Side-chain recognition between a minibinder and a YhcG N-terminal domain

The target is a YhcG N-terminal domain-containing protein from Paraburkholderia, and the sequence used may be a single domain of it.

Target sequence: MTDLLPNSPDYALWLTSLKLRVEQARQRAALSVNRELIGLYWQIGHDILERQERQGWGAKVIDRLASDLKAAFPDMRSFSPRNLKYMRAFAEA

Starting minibinder, 66 residues: NLSLKEQKKILIKSLQAQKAAGTLSKQLSRFLDGVEKIDEEDEEEDEEDDVKVLMKFAELLYINNQ

A model of the two together, with the target as the first chain:
């Protein structure tokens, strides 16, 4: 057994710094992946909003879009009609 | 550990409380209004991935308005 002095000031400072570095690394990794996907989702929502306002796309367009996106990208699980509506709300916010 | 359904309820209740107290940003308030309207109109439950996406949107809007 080495270093059985967890109350030492040096250990406590190091542990505090380590915990902070662990948290920051977890946040950066999650934010990096999330930023790309969230940016895409914002753009999808914005495009839906503009076309419904300017081109009279009706409520069925969201169902059709969900079906088409699921067919094109079957490995992505974010394209339900409900999620597309959330994306529109996000862009309108 | 809480189910995603419960986590969504807690998030929505928290945002509603902040809106009522006047401490919720305009952007988050508009987002909350949109989510509430969607939830009112659709009676089907969210899928697991729907809740995850919703929570990511709320998180980003919260951070951007700090």
């Amino acid at each position: 057994m080495t270093d059985l002095l967890p109350n030492s000031p040096d250990y406590a400072l190091w542990l505090t710094s380590l915990k902070l570095r662990v948290e920051q690394a977890r946040q950066r990794a999650a934010l990096s992946v999330n930023r790309e996907l969230i940016g895409l989702y914002w753009q999808i929502g914005h495009d839906i909003l503009e076309r419904q306002e300017r081109q009279g796309w009706g409520a069925k367009v969201i169902d059709r879009l969900a079906s088409d996106l699921k067919a094109a990208f079957p490995d992505m699980r974010s394209f339900s009609p409900r999620n597309l509506k959330y994306m529109r709300a996000f862009a309108e916010a | 550990n809480l189910s995603l359904k419960e986590q969504k309820k807690i998030l929505i209740k928290s945002l509603q409380a902040q809106k009522a107290a006047g401490t919720l940003s305009k952007q988050l308030s508009r987002f909350l209004d949109g989510v509430e309207k969607i939830d009112e109109e659709d009676e089907e439950e969210d899928e697991e991935d729907d809740v995850k996406v919703l929570m990511k949107f709320a998180e980003l809007l919260y951070i951007n308005n700090q």

The site is mostly helical. On one side, target residues Leu37, Ile38, Tyr41, Tyr86, Met87, Ala89, Phe90 and Ala93 form a largely nonpolar surface, bordered by Asn34. On the other, target residues Arg77, Ser78, Ser80, Arg82, Asn83 and Lys85 form a polar, positively charged patch. The starting binder covers the nonpolar surface with its second and third helices, and meets the patch with acidic residues in and around the loop between them.

Every structure and effect described here is a computed prediction, with no experimental confirmation. Each round alters the parent, meaning the best design so far, and is judged against it.

Round 1. E59H replaces a glutamate in binder helix 3 that has no steady contact with the target. The binder bearing E59H is predicted to engage the target more tightly than the parent does. His59 finds no lasting partner either, and binder Phe57 loses its contact with target Ile38, so the contacts do not explain the gain. The substitution is carried forward.

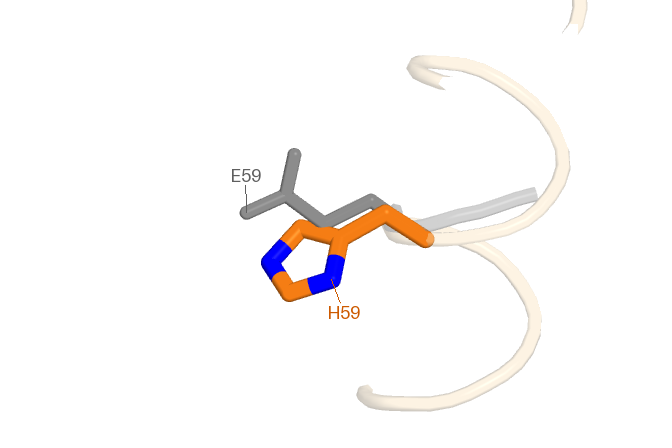
E59H, with no target residue near enough to draw; in the close-ups, old side chains are gray, new ones orange and target residues blue. Dashes in these pictures mark polar contacts in a single prediction; some don't hold up in repeat predictions, and the text doesn't count them.

Round 2. N1Q lengthens the binder's first residue, a loop asparagine that makes no regular contact with the target. Modelling suggests unchanged binding. Gln1 is equally unengaged, as might be expected of a conservative change at a chain end. Binder Asp42 stops packing against target Arg82 at no apparent cost, and the parent stays.

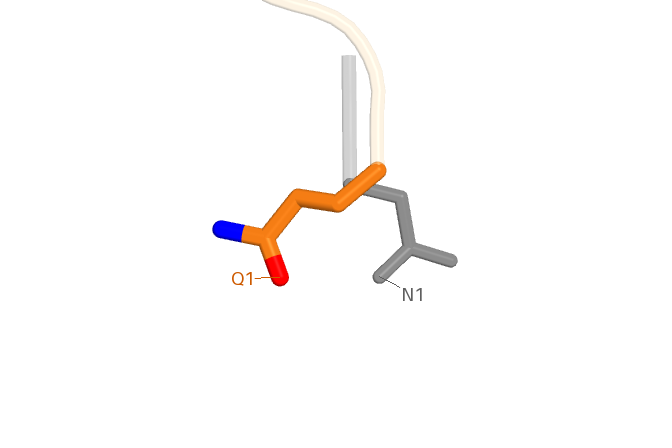
N1Q, with no target residue close enough to be shown.

Round 3. D50Q alters an aspartate in binder helix 3 that hydrogen-bonds to target Ser80 and Asn83. The prediction is reduced binding. Gln50 keeps the bond to Ser80 and lies against target Arg82 and Asn83, but the bond to Asn83 is gone. The binder's loop also loses contacts with Arg82. A short, charged side chain probably fits this basic patch better than a longer neutral one, and Asp50 is retained.

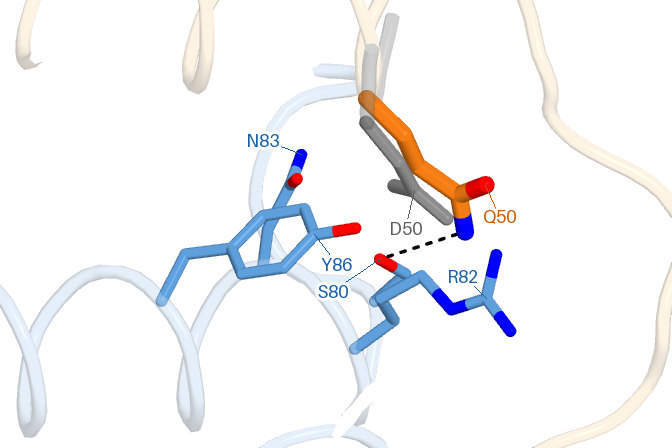
D50Q with target Ser80, Arg82, Asn83 and Tyr86.

Round 4. I38K puts lysine in binder helix 2, where isoleucine rests against target Arg82, Lys85 and Tyr86. This variant is predicted to engage the target far less tightly than the parent does, and is discarded. No reliable bound arrangement emerges, so new contacts cannot be assigned. The likely cost is the loss of a compact nonpolar side chain, compounded by a positive charge beside Arg82 and Lys85.

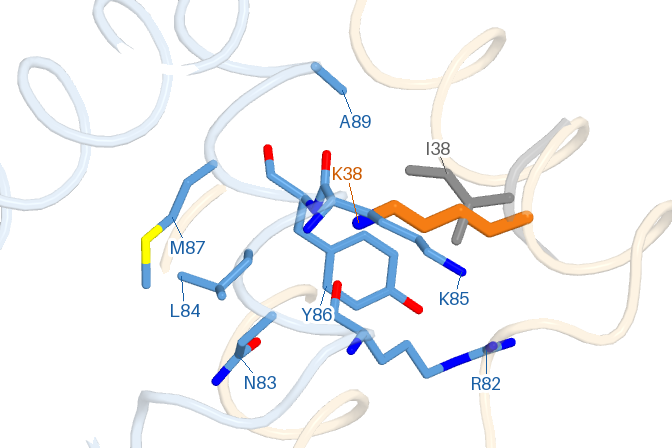
I38K overlaid on the parent's pose, with target residues including Arg82, Lys85 and Tyr86.

Round 5. E44Q removes the charge from a binder loop residue whose backbone hydrogen-bonds to target Arg82. The calculation suggests unchanged binding. Gln44 makes the same bond, and a main-chain interaction presumably depends little on side-chain charge. The parent stays.

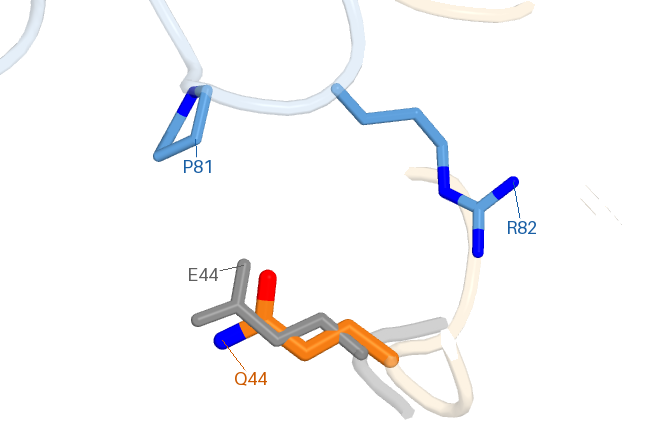
E44Q with target Pro81 and Arg82.

Round 6. F31V and D49S are made together. Binder Phe31, in helix 2, lies against target Ala89 and Phe90, while binder Asp49, in helix 3, forms a salt bridge with target Arg77. The pair is predicted to reduce binding greatly and is dropped. The complex cannot be modelled with confidence. Valine offers less nonpolar surface and serine cannot form a salt bridge, so either or both could be responsible.

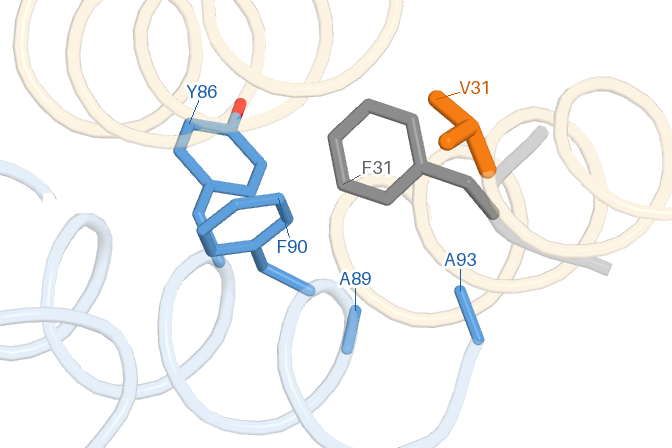
F31V overlaid on the parent's pose, with target Tyr86, Ala89, Phe90 and Ala93.

Round 7. F31I and F57L exchange two binder rings for aliphatic groups. Phe31 contacts target Ala89 and Phe90, and Phe57, in helix 3, sits among target Tyr41, Tyr86, Met87 and Phe90. The binder bearing both is expected to engage the target far less tightly than the parent, which stays. The variant's placement is uncertain. Smaller side chains may cover this aromatic surface poorly, though the two effects cannot be separated.

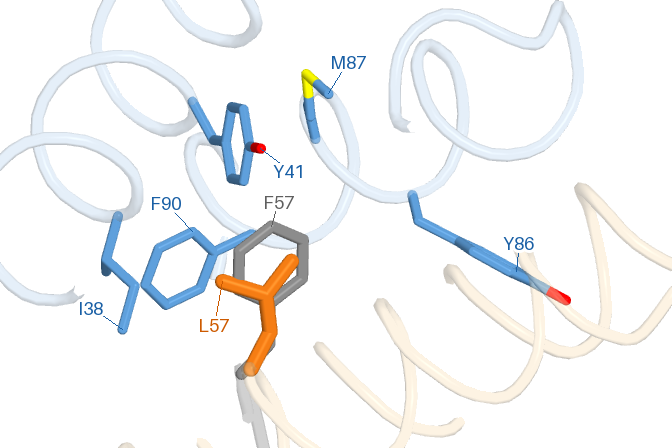
F57L overlaid on the parent's pose, with target Ile38, Tyr41, Tyr86, Met87 and Phe90.

Round 8. I38Y and D42Y introduce tyrosines in binder helix 2 and the following loop. Binder Ile38 touches target Arg82, Lys85 and Tyr86, and binder Asp42 forms salt bridges with the same arginine and lysine. Modelling suggests much poorer binding and yields no trustworthy complex. Crowding at position 38 and lost charge pairing at position 42 are both plausible causes. Neither substitution is kept.

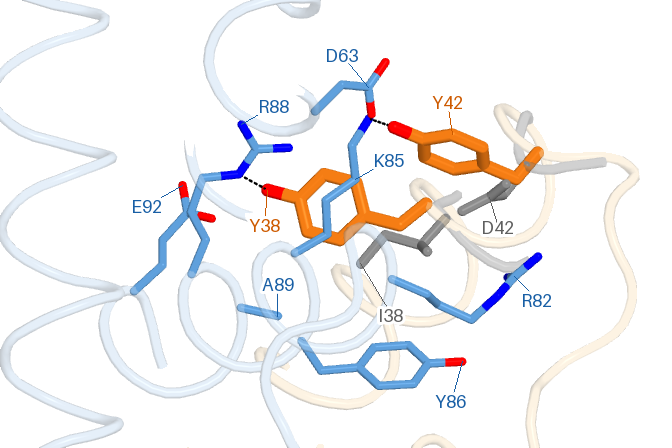
I38Y and D42Y with target residues including Arg82, Lys85, Tyr86 and Ala89.

Round 9. N1Q, at the binder's unengaged chain end, is paired with K56S in helix 3, where lysine touches and hydrogen-bonds to target Asn34. The predicted effect on binding is negligible. Gln1 still has no partner, while binder Ser56 and Phe57 both come to touch target Ile38. Either the bond to Asn34 is worth little or the new packing offsets its loss. The parent stays.

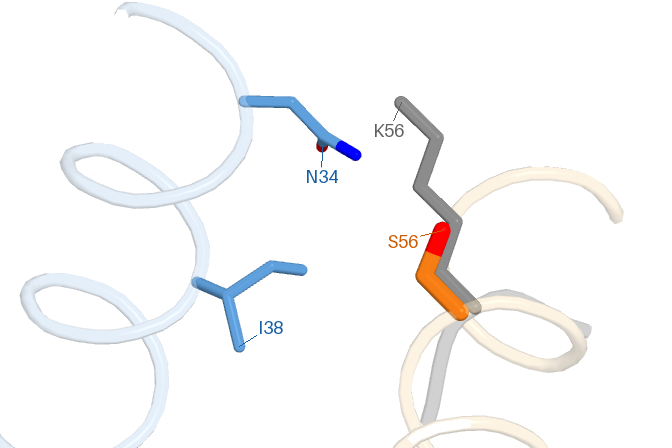
K56S with target Asn34 and Ile38.

Round 10. L61E places an acid in binder helix 3, where leucine leans on target Phe90. The variant is predicted to engage the target less tightly than the parent does. Glu61 makes no steady contact, and binder Asp46 loses its packing against target Arg82 and its hydrogen bond to target Tyr86. A carboxylate is probably a poor substitute for nonpolar cover on a phenyl ring, and Leu61 is retained.

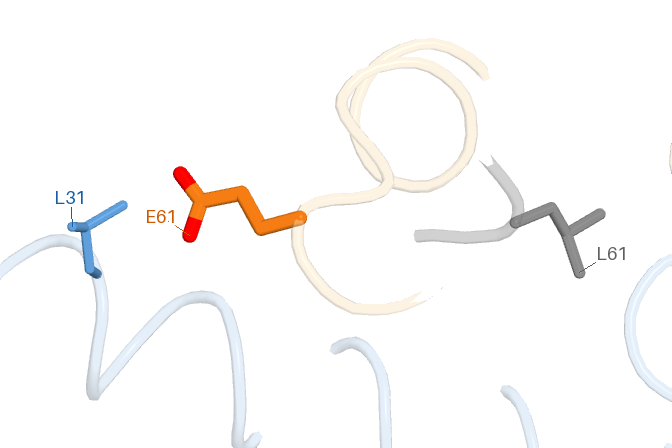
L61E with target Leu31, the parent overlaid on the variant's pose.

Round 11. F57Y adds a hydroxyl to the binder ring lodged among target Tyr41, Tyr86, Met87 and Phe90. The calculation suggests much poorer binding, with no dependable bound geometry. The pocket may have neither room nor a hydrogen-bond partner for the hydroxyl. A close fit to phenylalanine in this pose would also be consistent with round 7. Phe57 stays.

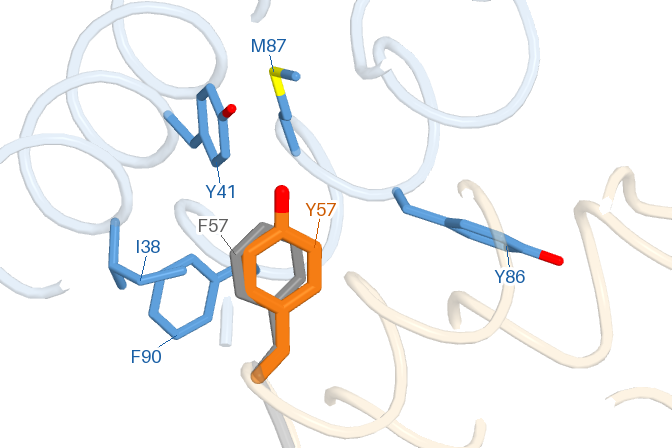
F57Y with target Ile38, Tyr41, Tyr86, Met87 and Phe90.

Round 12. L54G and L61F change two leucines of binder helix 3, which touch target Tyr86 and Phe90 respectively. The prediction is a large loss of binding, and the pair is discarded. The binder cannot be placed reliably. Glycine removes packing and tends to destabilize a helix, while phenylalanine may be too bulky at position 61, but neither is tested alone.

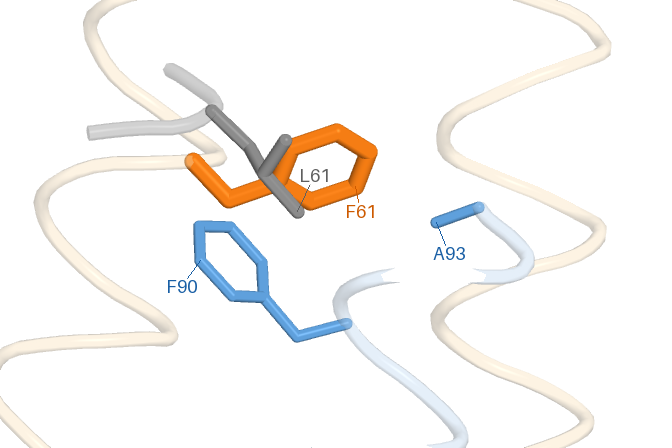
L61F overlaid on the parent's pose, with target Phe90 and Ala93.

Round 13. F31Y and I38M both fall in binder helix 2, where Phe31 meets target Ala89 and Phe90, and Ile38 meets target Arg82, Lys85 and Tyr86. This binder is predicted to engage the target far less tightly than the parent, which stays. No convincing complex forms in the model. Both changes are chemically modest, which suggests that at least one of these positions is sensitive to exact shape or polarity.

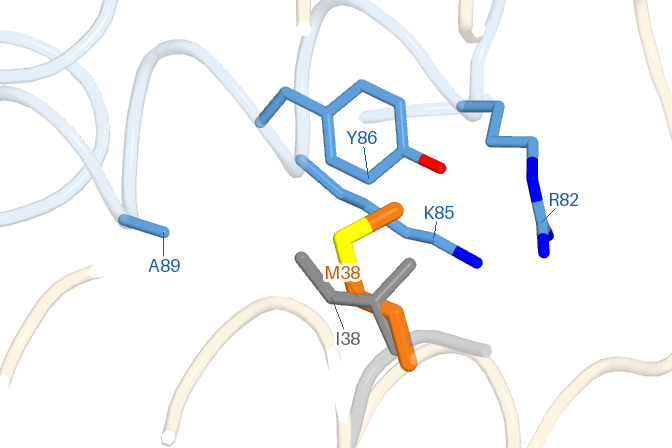
I38M overlaid on the parent's pose, with target Arg82, Lys85, Tyr86 and Ala89.

Round 14. D50Y puts a ring in place of the binder aspartate that hydrogen-bonds to target Ser80 and Asn83. Modelling suggests poorer binding. Tyr50 lies against target Arg82 and Tyr86 but makes neither bond. In the binder's loop, the backbone bond to Arg82 passes from Glu44 to Glu43, and Asp42 and Asp46 no longer pack against it. As in round 3, added bulk seems not to repay the lost polar fit, and Asp50 is retained.

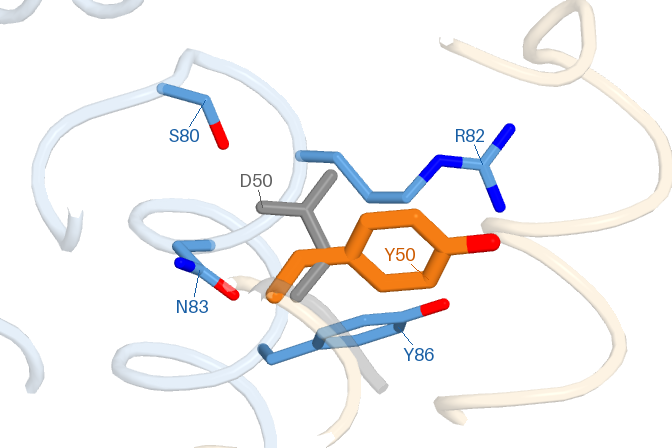
D50Y with target Ser80, Arg82, Asn83 and Tyr86.

Round 15. K52V and V53L alter neighbours in binder helix 3. Lys52 has no steady partner, and Val53 touches target Tyr41 and Asn83. The pair is predicted to enhance binding. Leu53 keeps those contacts and also reaches target Met87, while Val52 remains unengaged. Binder Arg30 gains a hydrogen bond to the backbone of target Ala93, and the losses include the bond from binder Asp39 to target Tyr86. Fuller packing by leucine is a plausible cause, although Val52 may contribute. Both are carried forward.

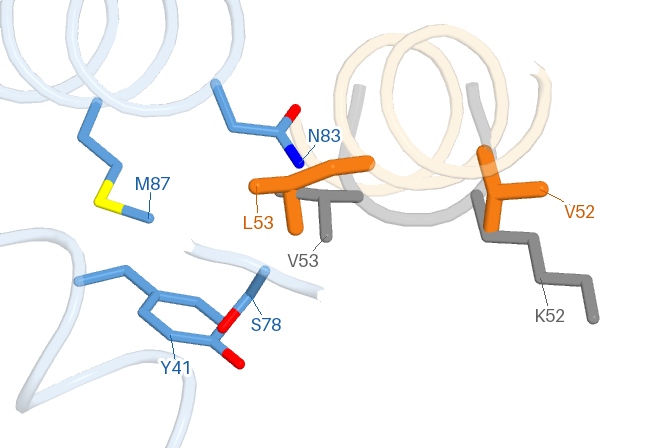
V53L and K52V with target Tyr41, Ser78, Asn83 and Met87.

Round 16. K8I replaces a lysine in binder helix 1 that hydrogen-bonds to target Tyr86 and lies near the like charge of target Arg82. The variant is predicted to engage the target less tightly than the parent does. Binder Ile8 and Met55 now touch target Leu31, and binder Leu4 touches target Ala30. However, the bond to Tyr86 disappears, as do those from binder Arg30 and Lys56 to target Ala93 and Asn34. These losses appear to outweigh the new packing and any relief of repulsion, so Lys8 stays.

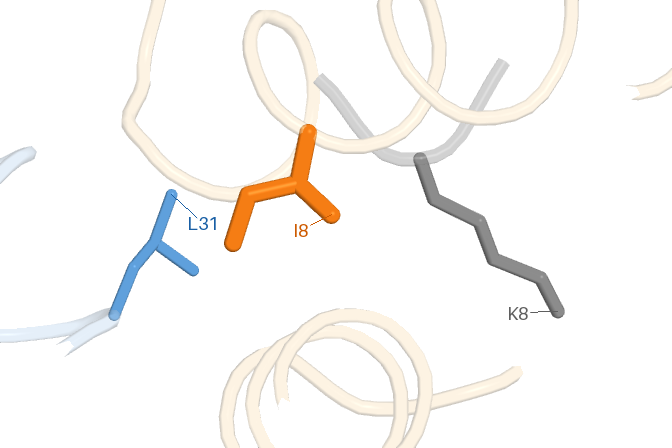
K8I with target Leu31, the parent overlaid on the variant's pose.

Round 17. L54I moves the branch point of the binder helix 3 side chain that rests on target Tyr86. The calculation suggests poorer binding. Ile54 still touches Tyr86, and binder Asp39 even regains its hydrogen bond there, so the contacts leave the loss unexplained. Isoleucine, like the glycine of round 12, may suit the helix less well than leucine. The parent stays.

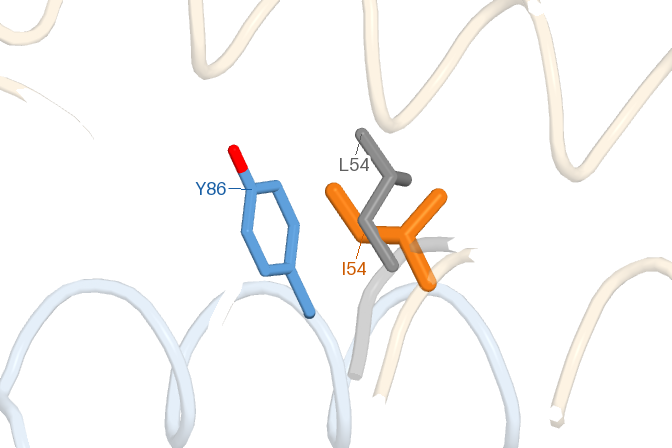
L54I with target Tyr86.

Round 18. K56L replaces the binder helix 3 lysine that hydrogen-bonds to target Asn34 and, in this parent, touches target Ile38. The prediction is enhanced binding, and the substitution is kept. The pose shifts, and Leu56 settles among target Tyr41, Tyr86 and Phe90. Binder Glu45 and Glu48 gain contacts with target Arg82 and Arg77 respectively, while binder Ile38 and Asp46 stop packing against Arg82. Since serine here brings no predicted gain in round 9, the benefit probably comes from burying a nonpolar side chain more than from removing a charge.

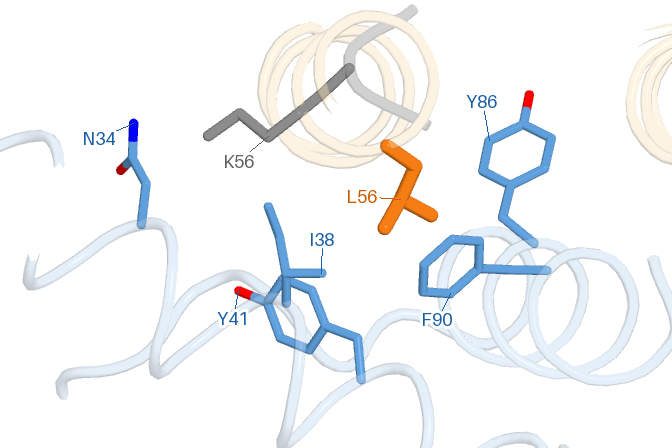
K56L with target Asn34, Ile38, Tyr41, Tyr86 and Phe90.

The best design carries E59H, K52V, V53L and K56L. It is predicted to bind far better than the starting design, and its interface is modelled with confidence.

Final sequence: NLSLKEQKKILIKSLQAQKAAGTLSKQLSRFLDGVEKIDEEDEEEDEEDDVVLLMLFAHLLYINNQ

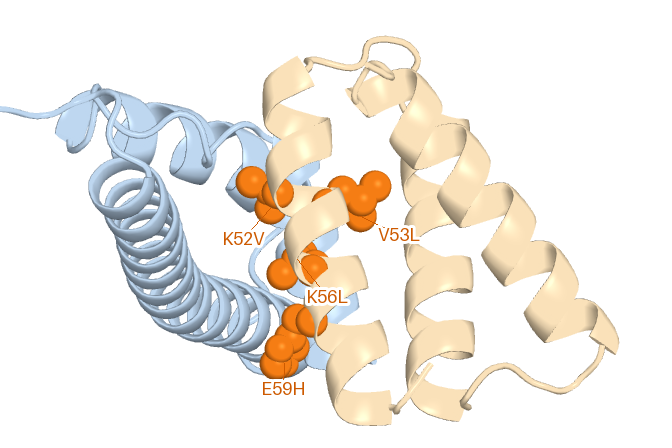
The whole final complex, with the target pale blue, the binder pale orange and the side chains that differ from the start as orange spheres.

In this complex, binder helix 3 has changed register by about one residue. Glu48 takes over the salt bridge to target Arg77, and Asp49 inherits the hydrogen bonds of Asp50. Val52, Leu53 and Leu56 roughly assume the former roles of binder positions 53, 54 and 57. Binder His59, unengaged when introduced, now touches target Ile38 and Phe90. Lessons about this helix are therefore best attached to places on the target.

The predictions favor nonpolar cover over target Tyr41, Tyr86, Phe90 and their neighbours. In the final pose it comes from binder Val52, Leu53, Met55, Leu56 and Leu60 in helix 3, and Phe31, Val35 and Ile38 in helix 2. At the basic patch they favor acids, with binder Asp39, Asp42 and Glu48 facing target Arg82, Lys85 and Arg77, and a short aspartate bonding to target Ser80 and Asn83. They also favor keeping binder Lys8, which bonds to target Tyr86, whereas binder positions 1 and 44 tolerate glutamine. As tested before the shift, they disfavor lysine at binder position 38, glutamate at 61, tyrosine at 57, isoleucine at 54, and larger neutral residues in place of the aspartate at 50.